Researcher: The target is the type I-E CRISPR-associated protein Cse2/CasB: MSGGTYLSFMRDADVRQVLLGWWGDLEINRADRATLRRCRSAGEVALHPAYHRLRRALRGSNSVNSEALAVVAGLLAHVRVDNPGLEFPAQMARPKGEGRGAAVSGLRFRRLLRIEQREDLLGPIIRVVALLGGKANVASLADSVYWWNENTRKRWALAYYENAPEEK

The starting antibody Fv is: VH: QVQLVQSGAEVKKPGSSVKVSCKASGYNFTLFIINWVRQAPGQGLEWMGEIDPQDGTTYYNEKFKAKATITADKSTSTAYMELSSLRSEDTAVYYCARRPLFFRKLMDYWGQGTTVTVSS VL: DIQMTQSPSSLSASVGDRVTITCRASQDISKGLNWYQQKPGKAPKLLIYYASILQSGVPSRFSGSGSGTDFTFTISSLQPEDIATYFCQQSYSKPWTFGGGTKVEIK

Predicted complex (target, then binder):
Amino acid sequence: MSGGTYLSFMRDADVRQVLLGWWGDLEINRADRATLRRCRSAGEVALHPAYHRLRRALRGSNSVNSEALAVVAGLLAHVRVDNPGLEFPAQMARPKGEGRGAAVSGLRFRRLLRIEQREDLLGPIIRVVALLGGKANVASLADSVYWWNENTRKRWALAYYENAPEEK
Amino acid sequence: QVQLVQSGAEVKKPGSSVKVSCKASGYNFTLFIINWVRQAPGQGLEWMGEIDPQDGTTYYNEKFKAKATITADKSTSTAYMELSSLRSEDTAVYYCARRPLFFRKLMDYWGQGTTVTVSS
Amino acid sequence: DIQMTQSPSSLSASVGDRVTITCRASQDISKGLNWYQQKPGKAPKLLIYYASILQSGVPSRFSGSGSGTDFTFTISSLQPEDIATYFCQQSYSKPWTFGGGTKVEIK
């Protein structure tokens, strides 16, 4: 049963399909993607028609946090390939090659967890997506950023350290 | 599971009207567009129009704009299409079909169809 | 309106044969092209969208390719359950228009 009180990209398959459709259309609407990739803040994202198409598409199912969604939209413009096999924090922990440490170092990961304001995630997460080669679990990233709070940070820590090689 | 269940077959006289229903289940009705497609006997498929159930916004194929009225009821997750001033050439199977809001994928789930027969 | 010209209108092939159907758009539609299967007395079923992406649950013997104006649908090894009429549909601009269909039969 979809249409509950909380928007969830991970739990609500219909909401996830809307998000993935919007994100996938950025391959067709490359000018929209380019514009979103140049945005340096949620405020800049909120000025663009592509963001508002997503916001309108989601408003009928749940109350939508516009600022959270703007950060999500700006970040997703940097994801080129959906990689749904692992949650986003687990993807950060996986080694890029044999015998190597986590794709995102423990130091960088701990710095991410100290970020309290969602808006401040934009820069650091863009860099993480680049470190992952533009591949990310779109729904997991979106859900985590949309609900960026202490509980999300705790779940990220659990997922990261369950999947990371030992640090020196 | 996504399911679209349409109302039963109708036999109508010329000049009358008919209202076909399409009840959606297994997904959030307001997040997807409902389309109507017709198929006359032995013929191909023709797109008639669509409705966004979120706010009732419609878009009609100009060929059918004077013939069809498409509506939706969010509270019952049901879309409707009313055909007016029926003529024998309106005899067809009428399908409802769901599509995502974004155009990359069109009609991913279809109703079973409703046969409308217009005879004197 | 974008016209979709589908060929052939019908074909007969043996089980195991490779079947190819083409669809031509009257203008450039990029990869905005879907393929549907319709069995007698049944609603159409989406097989392929965005020219080449298989819908969930569709067997891998079905494939699509093309971009611009010329598109191809292929069944790599025809099975008895594939007897149906196949339609292309452009998803580039409204009104959404369909090809005339290709009826596939077993010899």

Where do they meet?

Modeller: Mainly on two helical stretches of the target, Asp14 to Ile28 and Arg53 to Ser61. CDR-H1 sits around target Asp14, CDR-H2 reaches target Arg56, and CDR-H3 lies across both stretches. Numbering is sequential along each chain, with antibody residues marked VH or VL. No binding is measured here; structures and effects alike come from a prediction model.

Researcher: Is VH L101I deleterious to binding?

Modeller: No, it is predicted to be highly advantageous, and it becomes the working design. Both side chains rest on target Ala57, but the neighbours shift. VH Phe102 leaves target Asp25 and VH Arg104 leaves target Gly24, while VH Phe103 settles against both and target Ile28. The beta-branched isoleucine may favour a better-fitting CDR-H3 shape.

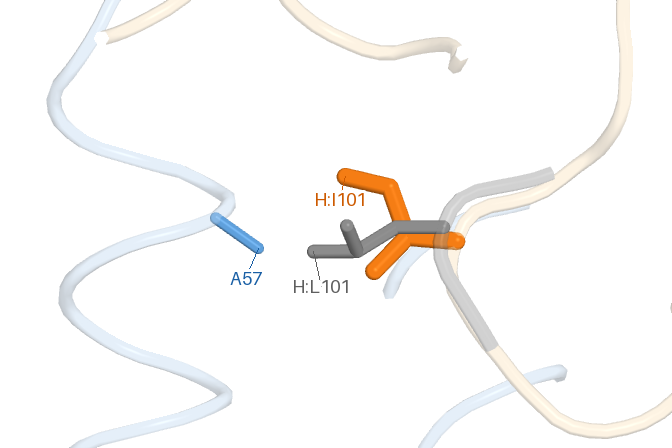
VH L101I beside target Ala57, with the old side chain gray, the new one orange and the target blue. These views use one predicted model apiece and draw its polar contacts as dashes; the discussion ignores those that don't recur across predictions.

Researcher: Is VL I53N expected to enhance or reduce affinity?

Modeller: Neither is expected. This CDR-L2 position makes no lasting target contact as isoleucine or asparagine, so the working design stands.

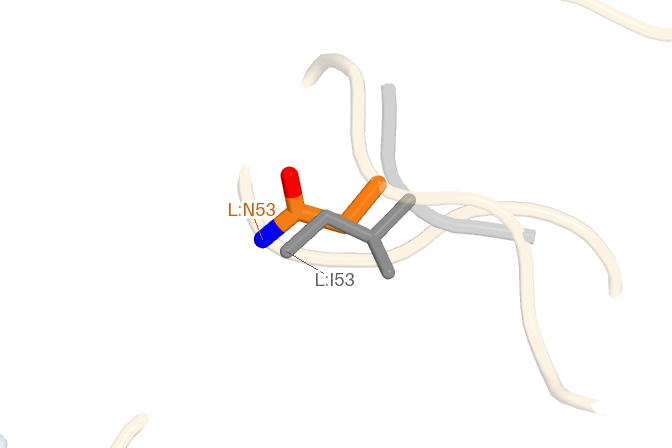
VL I53N, with no target residue near enough to draw.

Researcher: I'm thinking about VH L31Y/F102L. Worth it?

Modeller: Probably not; binding is predicted to fall steeply, with no reliable pose. In the working design, VH Leu31 nestles against target Asp14, Val15 and Val18, and VH Phe102 spans target Val18, Gly21, Trp22, Arg53 and Ala57. Enlarging the first or shrinking the second could spoil this largely hydrophobic fit.

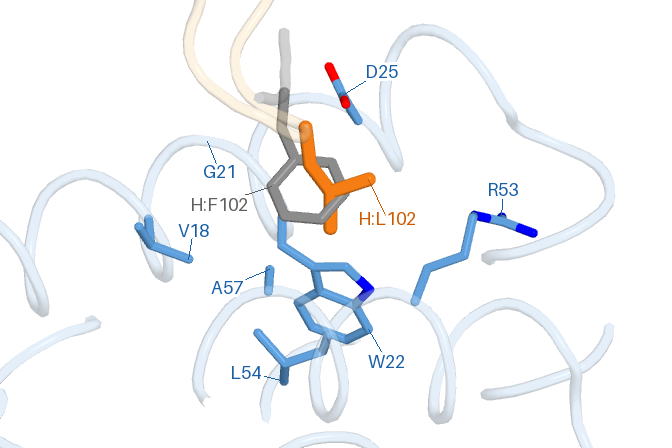
VH F102L among target Val18, Gly21, Trp22, Arg53 and Ala57.

Researcher: What affinity change is expected for VH L31E?

Modeller: A large predicted decrease, again without a dependable pose. A carboxylate replacing leucine would face two target valines and the like charge of target Asp14, which plausibly explains the loss.

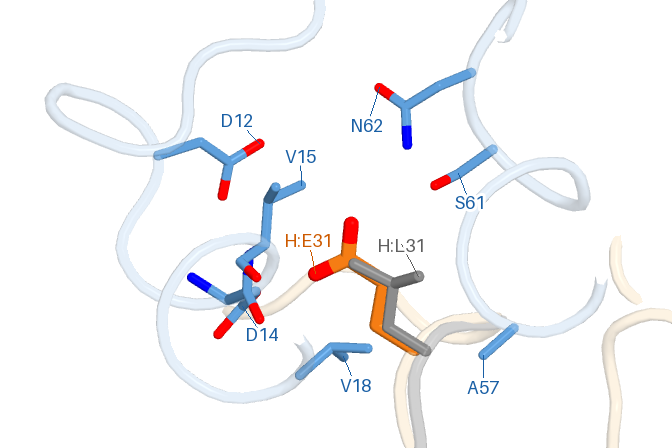
VH L31E laid onto the earlier design's pose, near target Asp14, Val15 and Val18.

Researcher: Does VH F32Y with VL I53N harm binding?

Modeller: No, the predictions show an advantage, and both substitutions join the working design. VH Tyr32 still lies against target Asp14 and now hydrogen-bonds to it, though the phenylalanine's contact with target Gln17 lapses. VL Asn53 remains out of contact and was neutral alone, so the tyrosine is the likelier contributor.

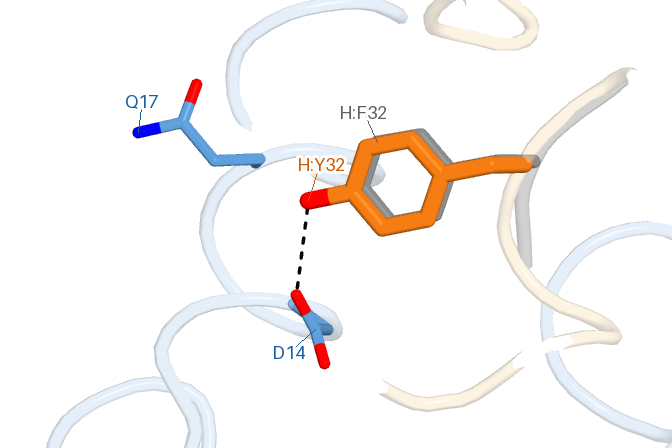
VH F32Y beside target Asp14 and Gln17.

Researcher: Would VH L31Q/D55P be enhancing or reducing?

Modeller: It is expected to be strongly reducing, and no pose can be trusted. Glutamine brings a polar amide to the target's valine patch, while proline cannot make VH Asp55's salt bridge to target Arg56. Either could be responsible.

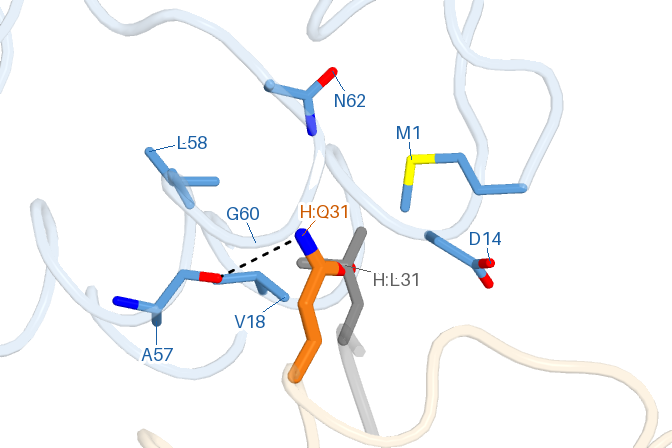
VH L31Q near target Asp14, Val18, Ala57 and Leu58.

Researcher: Is VH D52K worth making?

Modeller: Probably, yes. A gain in binding is predicted, so it is carried forward. The contacts don't explain it: neither residue at this CDR-H2 position steadily touches the target, and VH Gln54 loses a hydrogen bond to the backbone of target Ala57.

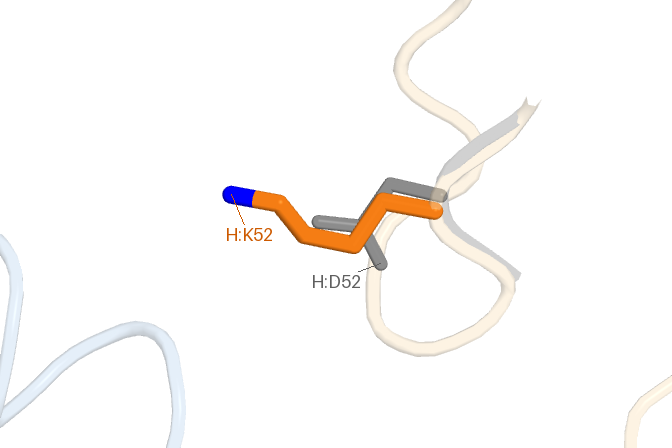
VH D52K, with no target residue within drawing range.

Researcher: How should affinity change for VH L31F with VL Y50E?

Modeller: A decrease is predicted. VH Phe31 keeps the leucine's partners, reaches target Ala57 and Leu58, and adds a backbone hydrogen bond to target Gln17. However, VH Thr30 loses its hydrogen bond to target Ser61, and VH Gln54 leaves target Gly60, perhaps displaced by the bulkier ring. VL Glu50 also gives up the tyrosine's faint contact with target Ile28, so the cause is uncertain.

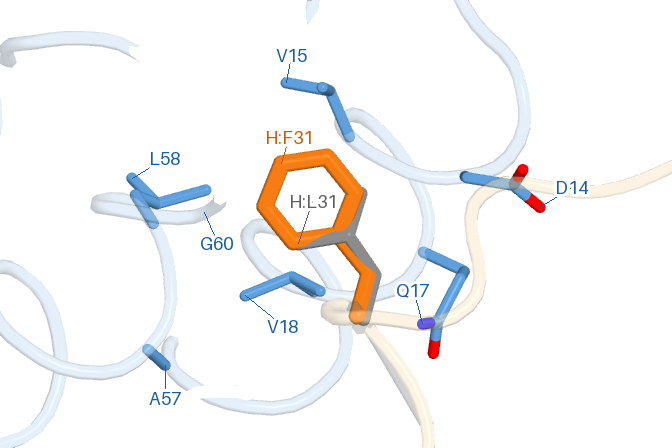
VH L31F among target Asp14, Val15, Val18, Ala57 and Leu58.

Researcher: Is VH T30P/L31I deleterious?

Modeller: Yes, severely so in the predictions, which find no convincing pose. Proline removes the hydroxyl VH Thr30 offers target Ser61 and restricts the CDR-H1 backbone. Isoleucine stays hydrophobic but branches differently from leucine. Their effects can't be separated.

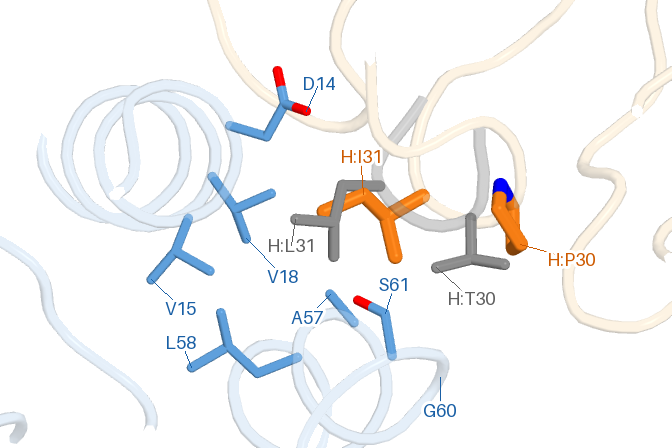
VH T30P/L31I near target Asp14, Val15, Val18 and Ser61.

Researcher: Does VH Q54G/R104P enhance affinity or reduce it?

Modeller: It is expected to enhance it greatly, and both substitutions enter the working design. VH Gly54 gives up the glutamine's hydrogen bond to the backbone of target Arg56 and only grazes target Gly60. VH Pro104, like the arginine, has no steady contact. Yet VH Phe103 gains a backbone-to-backbone hydrogen bond with target Gly21, and VH Lys105 a salt bridge with target Asp25. Proline may brace CDR-H3 and glycine may allow a closer approach, but neither is tested alone.

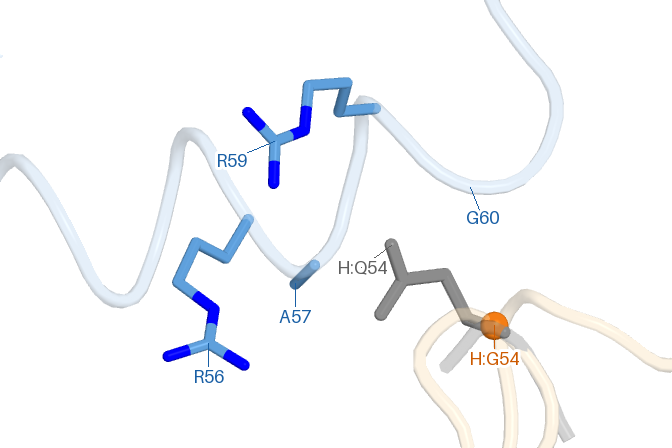
VH Q54G near target Arg56, Ala57, Arg59 and Gly60.

Researcher: What about VL Y50F? Worth it?

Modeller: Not for binding; no change is expected, so the tyrosine stays. Phenylalanine sits more firmly against target Ile28, but VH Asp55 loses its salt bridge to target Arg56, possibly offsetting that.

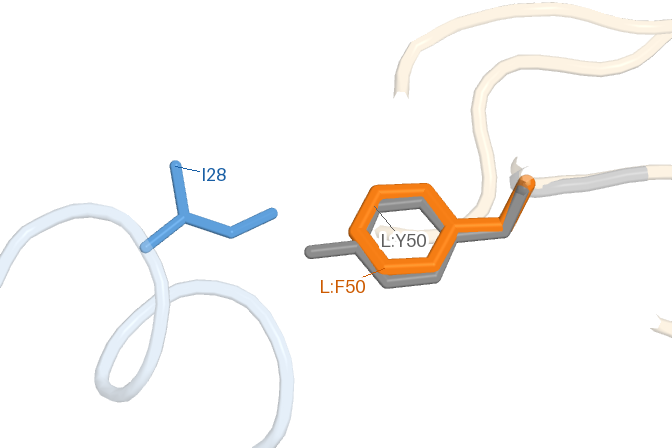
VL Y50F beside target Ile28.

Researcher: What is the expected affinity change for VH T57Y/F103E?

Modeller: A predicted decrease. VH Glu103 keeps the backbone bond to target Gly21 but loses the one to target Asp25, and puts negative charge beside that aspartate, where repulsion is plausible. VH Phe102 also leaves target Leu54. VH Tyr57 drops the threonine's slight contact with target Arg56 and may share responsibility.

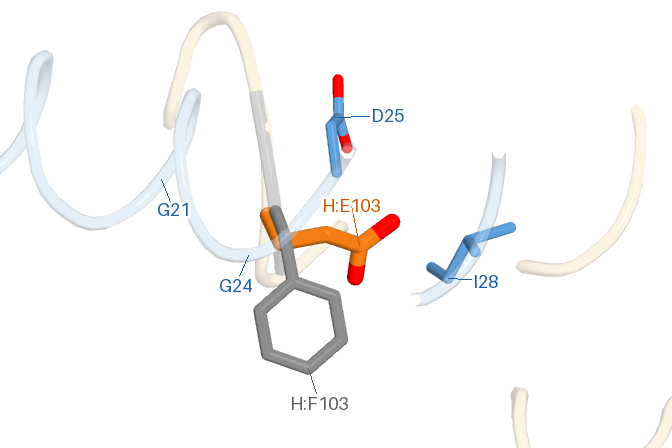
VH F103E near target Gly21, Gly24, Asp25 and Ile28.

Researcher: Is VH Y32W detrimental to binding?

Modeller: No, it is predicted to be neutral, and the working design is unchanged. Tryptophan also hydrogen-bonds to target Asp14, though it no longer packs there, and it touches target Gln17 as the tyrosine now does. Either ring seems to fit.

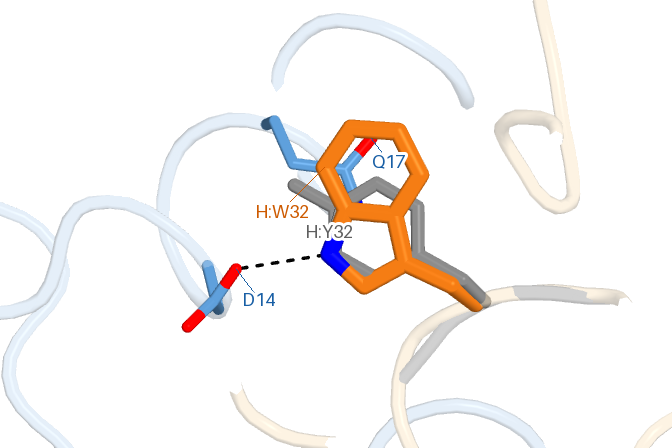
VH Y32W beside target Asp14 and Gln17.

Researcher: Is VH N28T/L31G enhancing or reducing?

Modeller: It is expected to be sharply reducing. VH Thr28 trades a hydrogen bond to target Ser61 for another to target Asp14. VH Gly31 merely brushes target Val18, while VH Tyr32 loses target Asp14 and VH Phe102 loses target Leu54. Vacating the leucine's hydrophobic patch is a plausible cause, though the threonine may contribute.

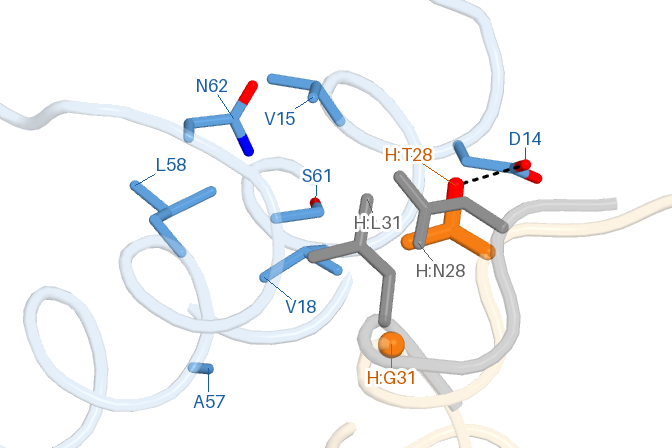
VH N28T/L31G near target Asp14, Val15, Val18 and Ser61.

Researcher: Would VH Y32F/F103W be worthwhile?

Modeller: Not for binding; no change is expected, and neither is kept. VH Phe32 cannot hydrogen-bond to target Asp14. VH Trp103 still covers target Gly21, Asp25 and Ile28 but loses the backbone bond to Gly21, while VH Thr30 gains contact with target Gly60. Effects may cancel, or those hydrogen bonds may be dispensable.

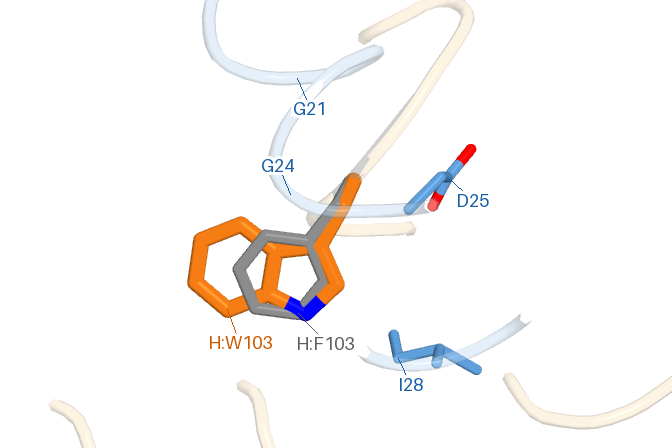
VH F103W against target Gly21, Gly24, Asp25 and Ile28.

Researcher: Which design is best overall?

Modeller: The one carrying VH F32Y/D52K/Q54G/L101I/R104P and VL I53N, with a confidently modelled interface and far better predicted binding than the start: VH: QVQLVQSGAEVKKPGSSVKVSCKASGYNFTLYIINWVRQAPGQGLEWMGEIKPGDGTTYYNEKFKAKATITADKSTSTAYMELSSLRSEDTAVYYCARRPIFFPKLMDYWGQGTTVTVSS VL: DIQMTQSPSSLSASVGDRVTITCRASQDISKGLNWYQQKPGKAPKLLIYYASNLQSGVPSRFSGSGSGTDFTFTISSLQPEDIATYFCQQSYSKPWTFGGGTKVEIK

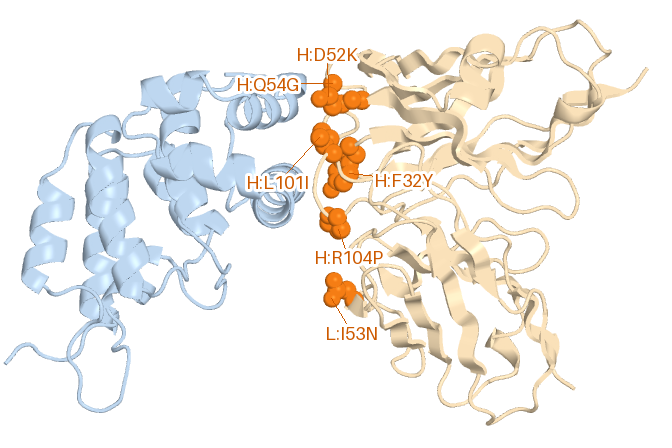
The final complex, with the target pale blue, the binder pale orange and changed side chains as orange spheres.

Researcher: What does this target want from a binder?

Modeller: The predictions favour hydrophobic VH side chains against its helices, bordered by polar contacts. Leu31 suits target Val15 and Val18; every design replacing it fares worse, although only glutamate is tested alone. Ile101 rests on target Ala57, Phe102 spans both helical stretches, and an aromatic at VH 103 covers target Gly21, Asp25 and Ile28. VH 32 accepts aromatics, with a possible benefit from a hydrogen-bond donor for target Asp14.

Around these, VH Asn28 and Thr30 hydrogen-bond to target Ser61, VH Asp55 pairs with target Arg56, and VH Lys105 with target Asp25. VH Lys52 and the VH Gly54/Pro104 pair are favoured despite little direct contact, while VL contributes little. The predictions argue against acidic side chains facing target Asp14 or Asp25, and against trading away VH Leu31's fit simply to add contacts.